# Variants of a nanobody designed against a Nocardia helix-turn-helix protein

The target is a helix-turn-helix protein from Nocardia, or possibly one domain of it.

Target sequence: MTDDEPTTPATAVHHDQRRDVLTPARLVDKHGEYGQYGFTLGTLAYWRHIGYGPASFTLGRRVFYRRTDVEKWITEQEERTRRGGTAAA

Starting nanobody, numbered sequentially along the chain: EVQLVESGGGLVQPGRSLTLSCAASGFTVSSYIMGWYRQAPGKQRELVAAIINVDTVYADSVKGRFTISRDNAKNSIYLQMNSLRPEDTALYYCAAHKEGDDQRLYWGQGTQVTVSS

Co-folded model of the target and the binder:
Amino acid sequence: MTDDEPTTPATAVHHDQRRDVLTPARLVDKHGEYGQYGFTLGTLAYWRHIGYGPASFTLGRRVFYRRTDVEKWITEQEERTRRGGTAAA
Amino acid sequence: EVQLVESGGGLVQPGRSLTLSCAASGFTVSSYIMGWYRQAPGKQRELVAAIINVDTVYADSVKGRFTISRDNAKNSIYLQMNSLRPEDTALYYCAAHKEGDDQRLYWGQGTQVTVSS
């Protein structure tokens, strides 16, 4: 239940901004919700340096990602690299 | 041992083209993030282009003019530079980044590109 998404219109995004904002540590946590993707701090940092990967922003020296940007990027990678699953129609 | 050897630099007139090559040894180029950087005298080294899996990234100043590519059979990457300008004058470096916990970058020695009348 801690991952409960808002059931109201899009304006509900303001109810819990900590759930909408991720740190690099959250993305690389092997036991966290993105653990199966195998992100590392080194890779995420280099992607930011070259302008690749999920969109990010900073507050002072700290780096954050919006959950929606991470999910969008992952979805885009799945679509770009999909092989197999031919439609027989 | 990881090694990167750049070639193809030279002196060219504005508006002309050059192709840079980077031959890699000690690793497979498809398993690393490969890129080209450049450094003009008195300036910081800057990213020009990178290739990650099937994606490419370009600096805004070179978009539409430069193209990075990879040839896995030759274990090499290339930079096609079209419509060269004097501001493209720099020492161009091939770079490799191993995905993982390590932020290590491997660098070549560089190849000089000079764009002048």

All structures and binding effects described here are computed, and experiments would be needed to confirm them.

(1) E99A/D101N removes two acidic side chains from CDR3 of the starting nanobody, the initial reference. Glu99 lies at the edge of contact with target Thr43 and Trp47, as does Asp101 with target Thr40 and Gly42. The variant is predicted to be a weaker binder and is not kept. It cannot be placed reliably on the target, so contacts do not explain the loss, and neither mutation can be singled out.

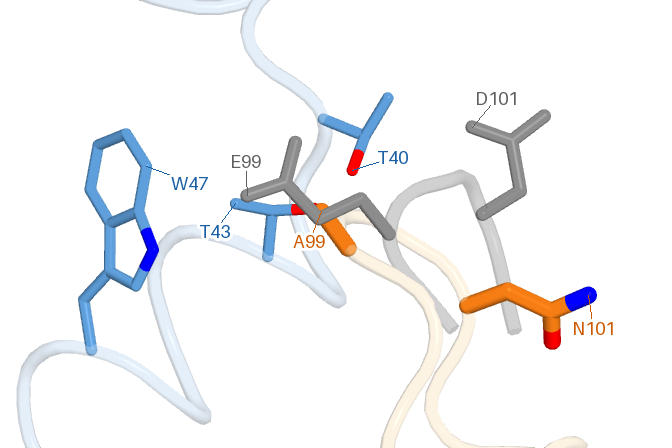
E99A/D101N overlaid on the reference pose, with old side chains in gray, new ones in orange, and target Thr40, Thr43 and Trp47 in blue. The close-ups each come from a single predicted structure, whose polar contacts are dashed; some don't hold up in repeat predictions, and the text doesn't count them.

(2) A50Y places a phenol ring in CDR2, where Ala50 only grazes target Ile50. In this variant, predicted recognition of the target is far poorer than in the reference, and alanine stays. No dependable binding mode emerges. The space beside target Ile50 probably admits a methyl group but not a ring.

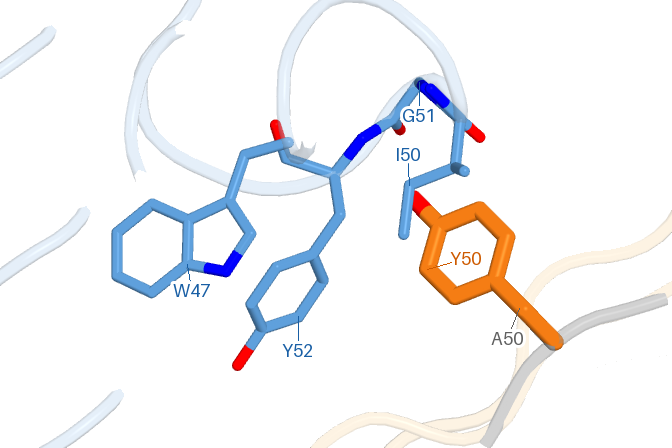
A50Y overlaid on the reference pose, with target Trp47, Ile50, Gly51 and Tyr52.

(3) H97F replaces the CDR3 histidine that rests against target Tyr46. Relative to the reference, predicted binding improves, and the variant becomes the new reference. Phe97 keeps the Tyr46 contact and also reaches target Thr43, against which binder Glu99 now packs as well. The larger, less polar ring probably covers this face of the target helix better than imidazole does.

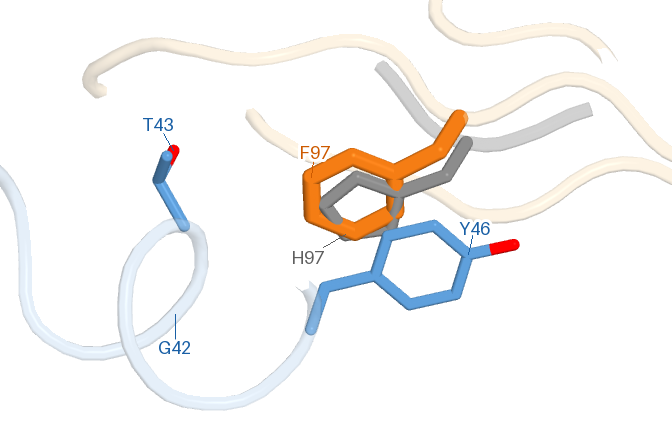
H97F with target Gly42, Thr43 and Tyr46.

(4) V57W enlarges a CDR2 valine that lies against target Tyr52. The mutation is predicted to make the nanobody bind far worse and is discarded. The model gives no reliable arrangement of the complex, but an indole is plausibly too bulky for a site where valine already meets the target ring.

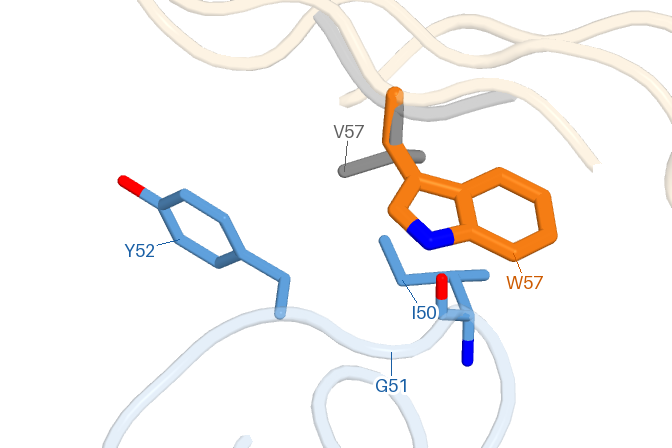
V57W overlaid on the reference pose, with target Ile50, Gly51 and Tyr52.

(5) I52V/D55N alters two CDR2 residues. Binder Ile52 contacts target Ile50 and Tyr52, while Asp55 packs against and hydrogen-bonds to that tyrosine and forms a salt bridge with target Arg80. When the pair is introduced, computed binding improves, and both mutations join the reference. Val52 retains only the tyrosine contact. Asn55 lies against target Tyr52 and Arg80 and hydrogen-bonds to target Gln77 and Arg80. An amide both donates and accepts hydrogen bonds, which may compensate for the lost salt bridge, although the two contributions are not separated.

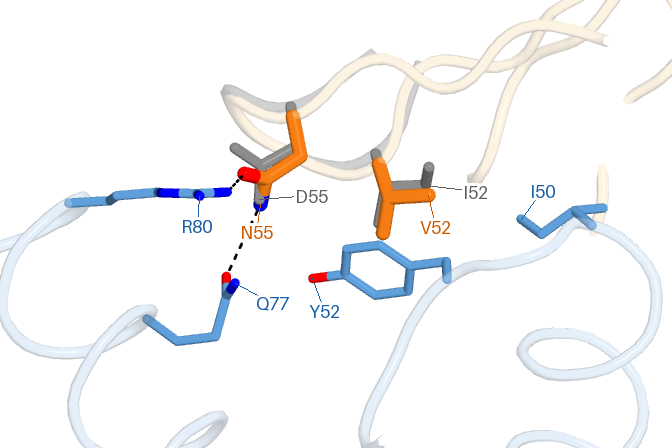
I52V/D55N with target Ile50, Tyr52, Gln77 and Arg80.

(6) F97Y/E99L changes Phe97, which contacts target Thr43 and Tyr46, and Glu99, which in this reference touches target Thr43 and hydrogen-bonds to target Trp47. The pair weakens predicted binding and is not retained. Tyr97 stays on Tyr46 and hydrogen-bonds to the target Gly42 backbone, Leu99 still touches Thr43, and binder Gln103 gains hydrogen bonds to target Thr40 and the Gly42 backbone. These gains may not offset the loss of the Trp47 bond and of ring packing against Thr43, and either mutation could be responsible.

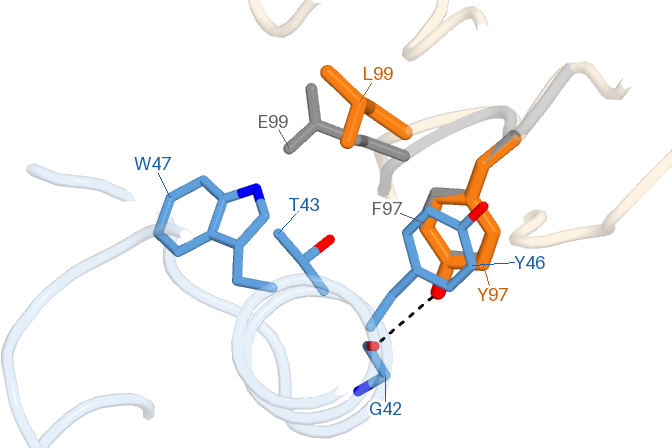
F97Y/E99L with target Gly42, Thr43, Tyr46 and Trp47.

(7) Q103P replaces a CDR3 glutamine that sits against target Gly42 and hydrogen-bonds to the backbone of target Thr43. This variant is predicted to be a stronger binder and takes over as the reference. Pro103 gives up the hydrogen bond but remains on Gly42, and the backbone of binder Gly100 gains a bond to target Thr40. Proline restricts backbone rotation and may hold the loop in a shape suited to binding.

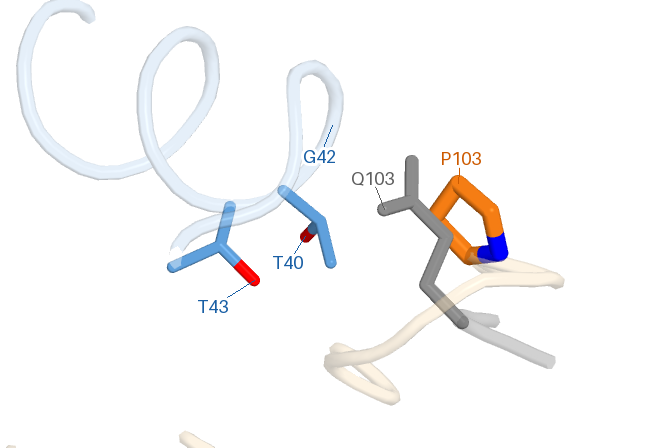
Q103P with target Thr40, Gly42 and Thr43.

(8) G100R adds a long, positively charged side chain at Gly100, whose backbone hydrogen-bonds to target Thr40. Modelled recognition of the target is poorer than in the reference, which keeps its glycine. Arg100 loses that bond and only brushes Thr40, although the backbone of binder Glu99 gains one to target Thr43. The loop may depend on the small size or backbone freedom of glycine.

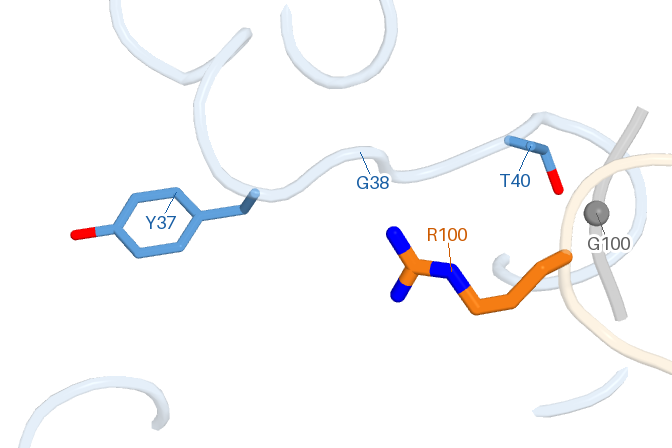
G100R with target Tyr37, Gly38 and Thr40.

(9) F97H restores the starting residue at a position where phenylalanine now spans target Gly42, Thr43 and Tyr46. Relative to the reference, predicted binding deteriorates sharply, and Phe97 is retained. His97 reaches only Tyr46, and a new backbone hydrogen bond from binder Gly100 to target Thr43 does not make up the difference. As in variant 3, broad nonpolar coverage of the helix appears to matter.

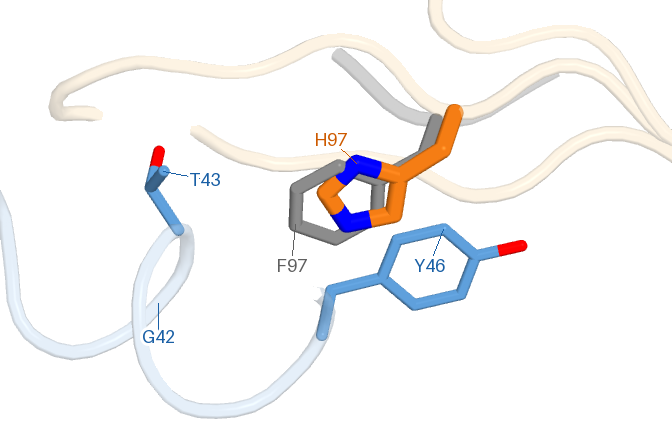
F97H with target Gly42, Thr43 and Tyr46.

(10) A50F/V52L enlarges both Ala50, in marginal contact with target Ile50, and binder Val52, which rests on target Tyr52. Together they are expected to make the nanobody bind far worse, and neither is kept. The variant has no well-defined position on the target. Crowding by the ring at binder position 50 would agree with variant 2, but the effect of leucine is unresolved.

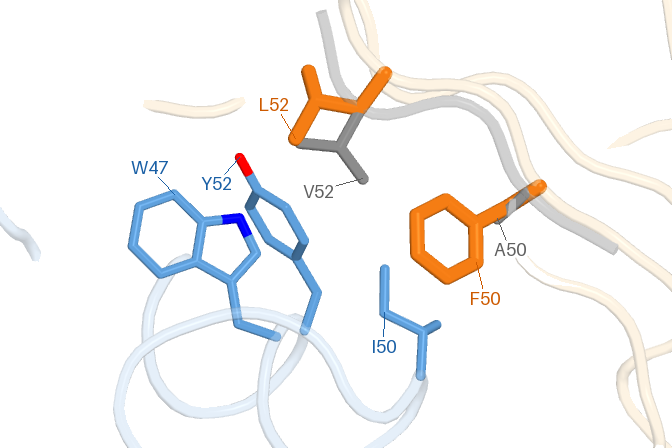
A50F/V52L with target Trp47, Ile50 and Tyr52.

(11) A50F alone replaces the alanine bordering target Ile50. When it is introduced into the reference, predicted binding declines steeply, and Ala50 again stays. The complex cannot be modelled with confidence. Phenylalanine thus suffices for a large loss without V52L, and its resemblance to A50Y points to ring bulk, rather than the tyrosine hydroxyl, as the likely cause.

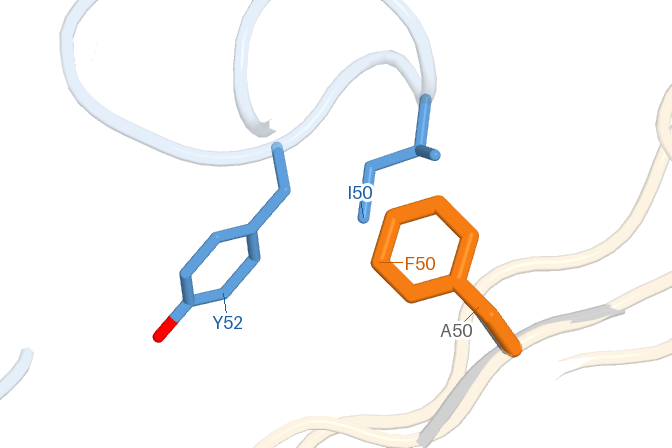
A50F overlaid on the reference pose, with target Ile50 and Tyr52.

(12) N55S shortens Asn55, which hydrogen-bonds to target Tyr52, Gln77 and Arg80 and also packs against the tyrosine and arginine. The mutation leaves predicted binding essentially unchanged, and the reference keeps asparagine. Ser55 preserves the packing against Tyr52 and the hydrogen bond to Arg80. A small polar residue making these two contacts seems sufficient.

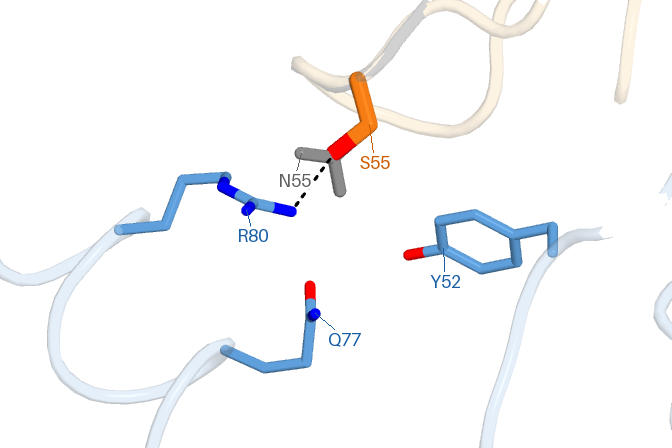
N55S with target Tyr52, Gln77 and Arg80.

(13) E99F puts an aromatic ring in place of the glutamate lying against target Thr43. The variant is computed to be a much weaker binder than the reference and is set aside. Phe99 still contacts Thr43, so the contacts do not account for the loss. The site may prefer a charged or flexible side chain to a rigid hydrophobic one.

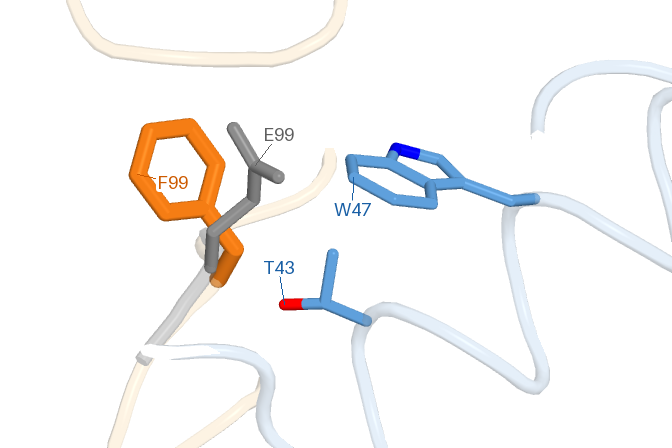
E99F with target Thr43 and Trp47.

(14) V52M lengthens the binder valine that contacts target Tyr52. Predicted recognition is poorer than in the reference, and valine is kept. Met52 maintains the contact, binder Val54 meets target Thr81, and the Gly100 backbone bonds to target Thr43, but Asn55 loses its hydrogen bonds to target Gln77 and Arg80. The longer side chain probably shifts how CDR2 sits on the target.

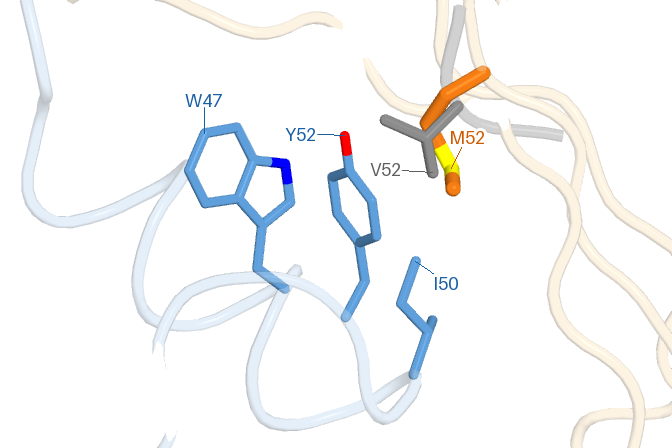
V52M with target Trp47, Ile50 and Tyr52.

(15) G100M gives a flexible, nonpolar side chain to the glycine whose backbone bonds to target Thr40. Relative to the reference, modelled binding deteriorates, and the mutation is dropped. Met100 keeps that bond, adds another from its backbone to target Thr43, and packs against target Thr43 and Trp47. The added contacts do not explain the decline. Taken with G100R, it suggests that a long side chain here strains the loop.

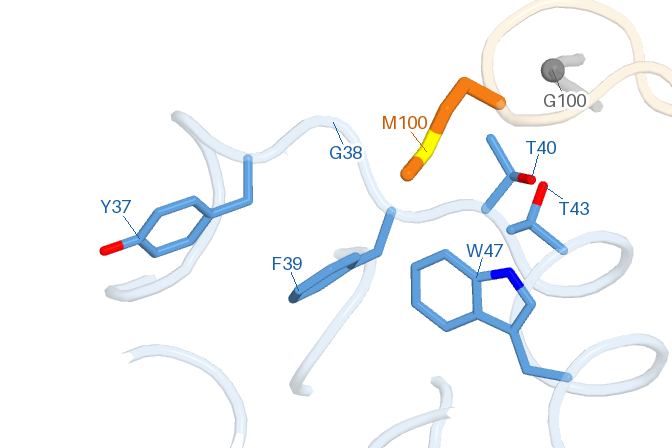
G100M with target Tyr37, Gly38, Phe39, Thr40, Thr43 and Trp47.

(16) L105F substitutes the CDR3 leucine that leans on target Tyr46. It is predicted to make the nanobody bind worse, so Leu105 remains. Phe105 touches the same tyrosine and gains no other partner, leaving the cause unclear. Leucine may simply fit better beside a ring that binder Ile33 and Phe97 also contact.

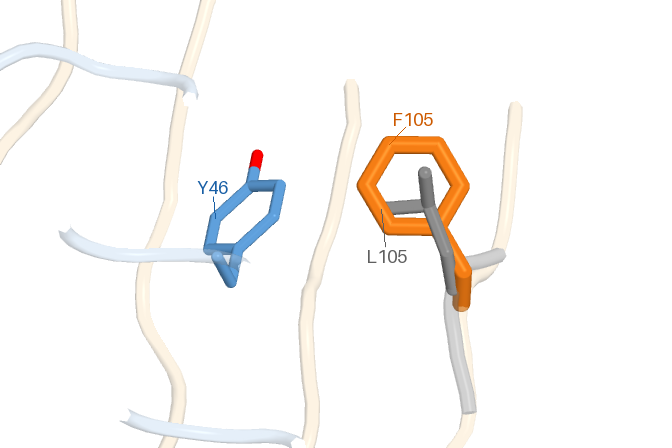
L105F with target Tyr46.

(17) V29I/F97H combines a change at CDR1 Val29, which has no persistent target contact, with replacement of the phenylalanine covering target Gly42, Thr43 and Tyr46. With both introduced, predicted binding declines greatly, and the reference stands. Ile29 likewise makes no stable contact, and His97 touches only Tyr46. Because F97H alone causes a large loss in variant 9, it is the probable cause here.

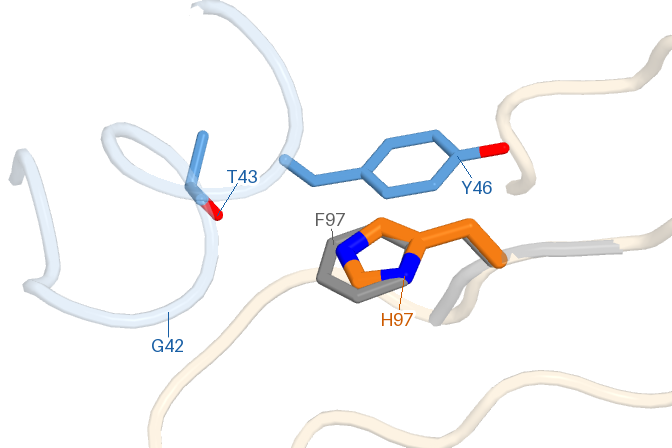
The F97H mutation of variant 17, with target Gly42, Thr43 and Tyr46.

(18) N53H/L105F alters CDR2 Asn53, which just reaches target Thr81, and Leu105, which contacts target Tyr46. The pair weakens computed binding and is not adopted. His53 makes only glancing contact with target Tyr52, Phe105 stays on Tyr46, and the Gly100 backbone gains a bond to target Thr43. L105F is unfavorable alone and could account for the result, so the effect of N53H is uncertain.

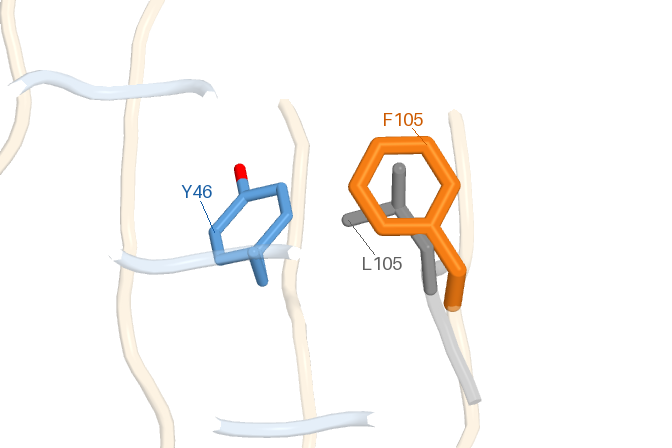
The L105F mutation of variant 18, with target Tyr46.

The best design overall is variant 7, which carries I52V/D55N/H97F/Q103P. It is predicted to bind far better than the starting nanobody, and its interface is modelled with confidence.

Final nanobody sequence: EVQLVESGGGLVQPGRSLTLSCAASGFTVSSYIMGWYRQAPGKQRELVAAIVNVNTVYADSVKGRFTISRDNAKNSIYLQMNSLRPEDTALYYCAAFKEGDDPRLYWGQGTQVTVSS

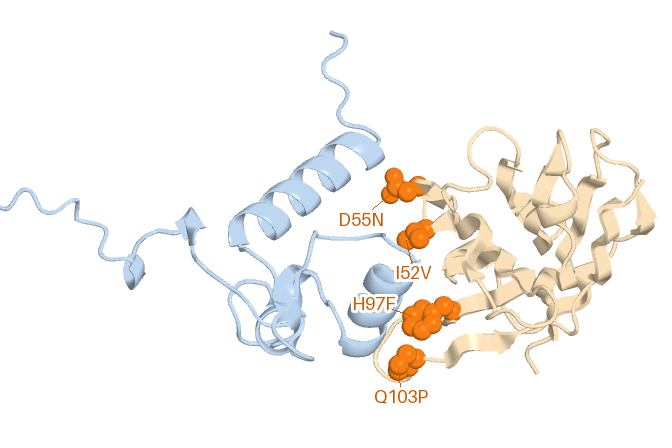
The final complex, with the target in pale blue, the binder in pale orange, and side chains that differ from the start as orange spheres.

The predictions favor a binder organized around two target tyrosines. Target Tyr46 is surrounded by binder Ile33, Phe97 and Leu105, while framework Tyr37 of the binder hydrogen-bonds to it and to target His49. Phenylalanine at binder position 97 is the best-supported choice, since it extends the packing to target Gly42 and Thr43. Elsewhere in CDR3, the preferred residues are glutamate at 99 against target Thr43, glycine at 100 with its backbone bonded to target Thr40, and proline at 103 over target Gly42.

Around target Tyr52, the predictions favor compact CDR2 side chains: valine at binder positions 52 and 57, and a small neutral polar residue at 55, either asparagine or serine, that hydrogen-bonds to target Arg80. Binder Val54 also lies against that arginine, and framework Leu47 covers target Ile50, although neither position is varied here.

The predictions disfavor aromatic rings at binder positions 50, 57 and 99 and histidine at 97 most strongly, followed by methionine at 52, long side chains at 100 and phenylalanine at 105. Several weaker variants gain hydrogen bonds or packing partners, so close fit and loop shape appear to be better guides to predicted binding than additional contacts.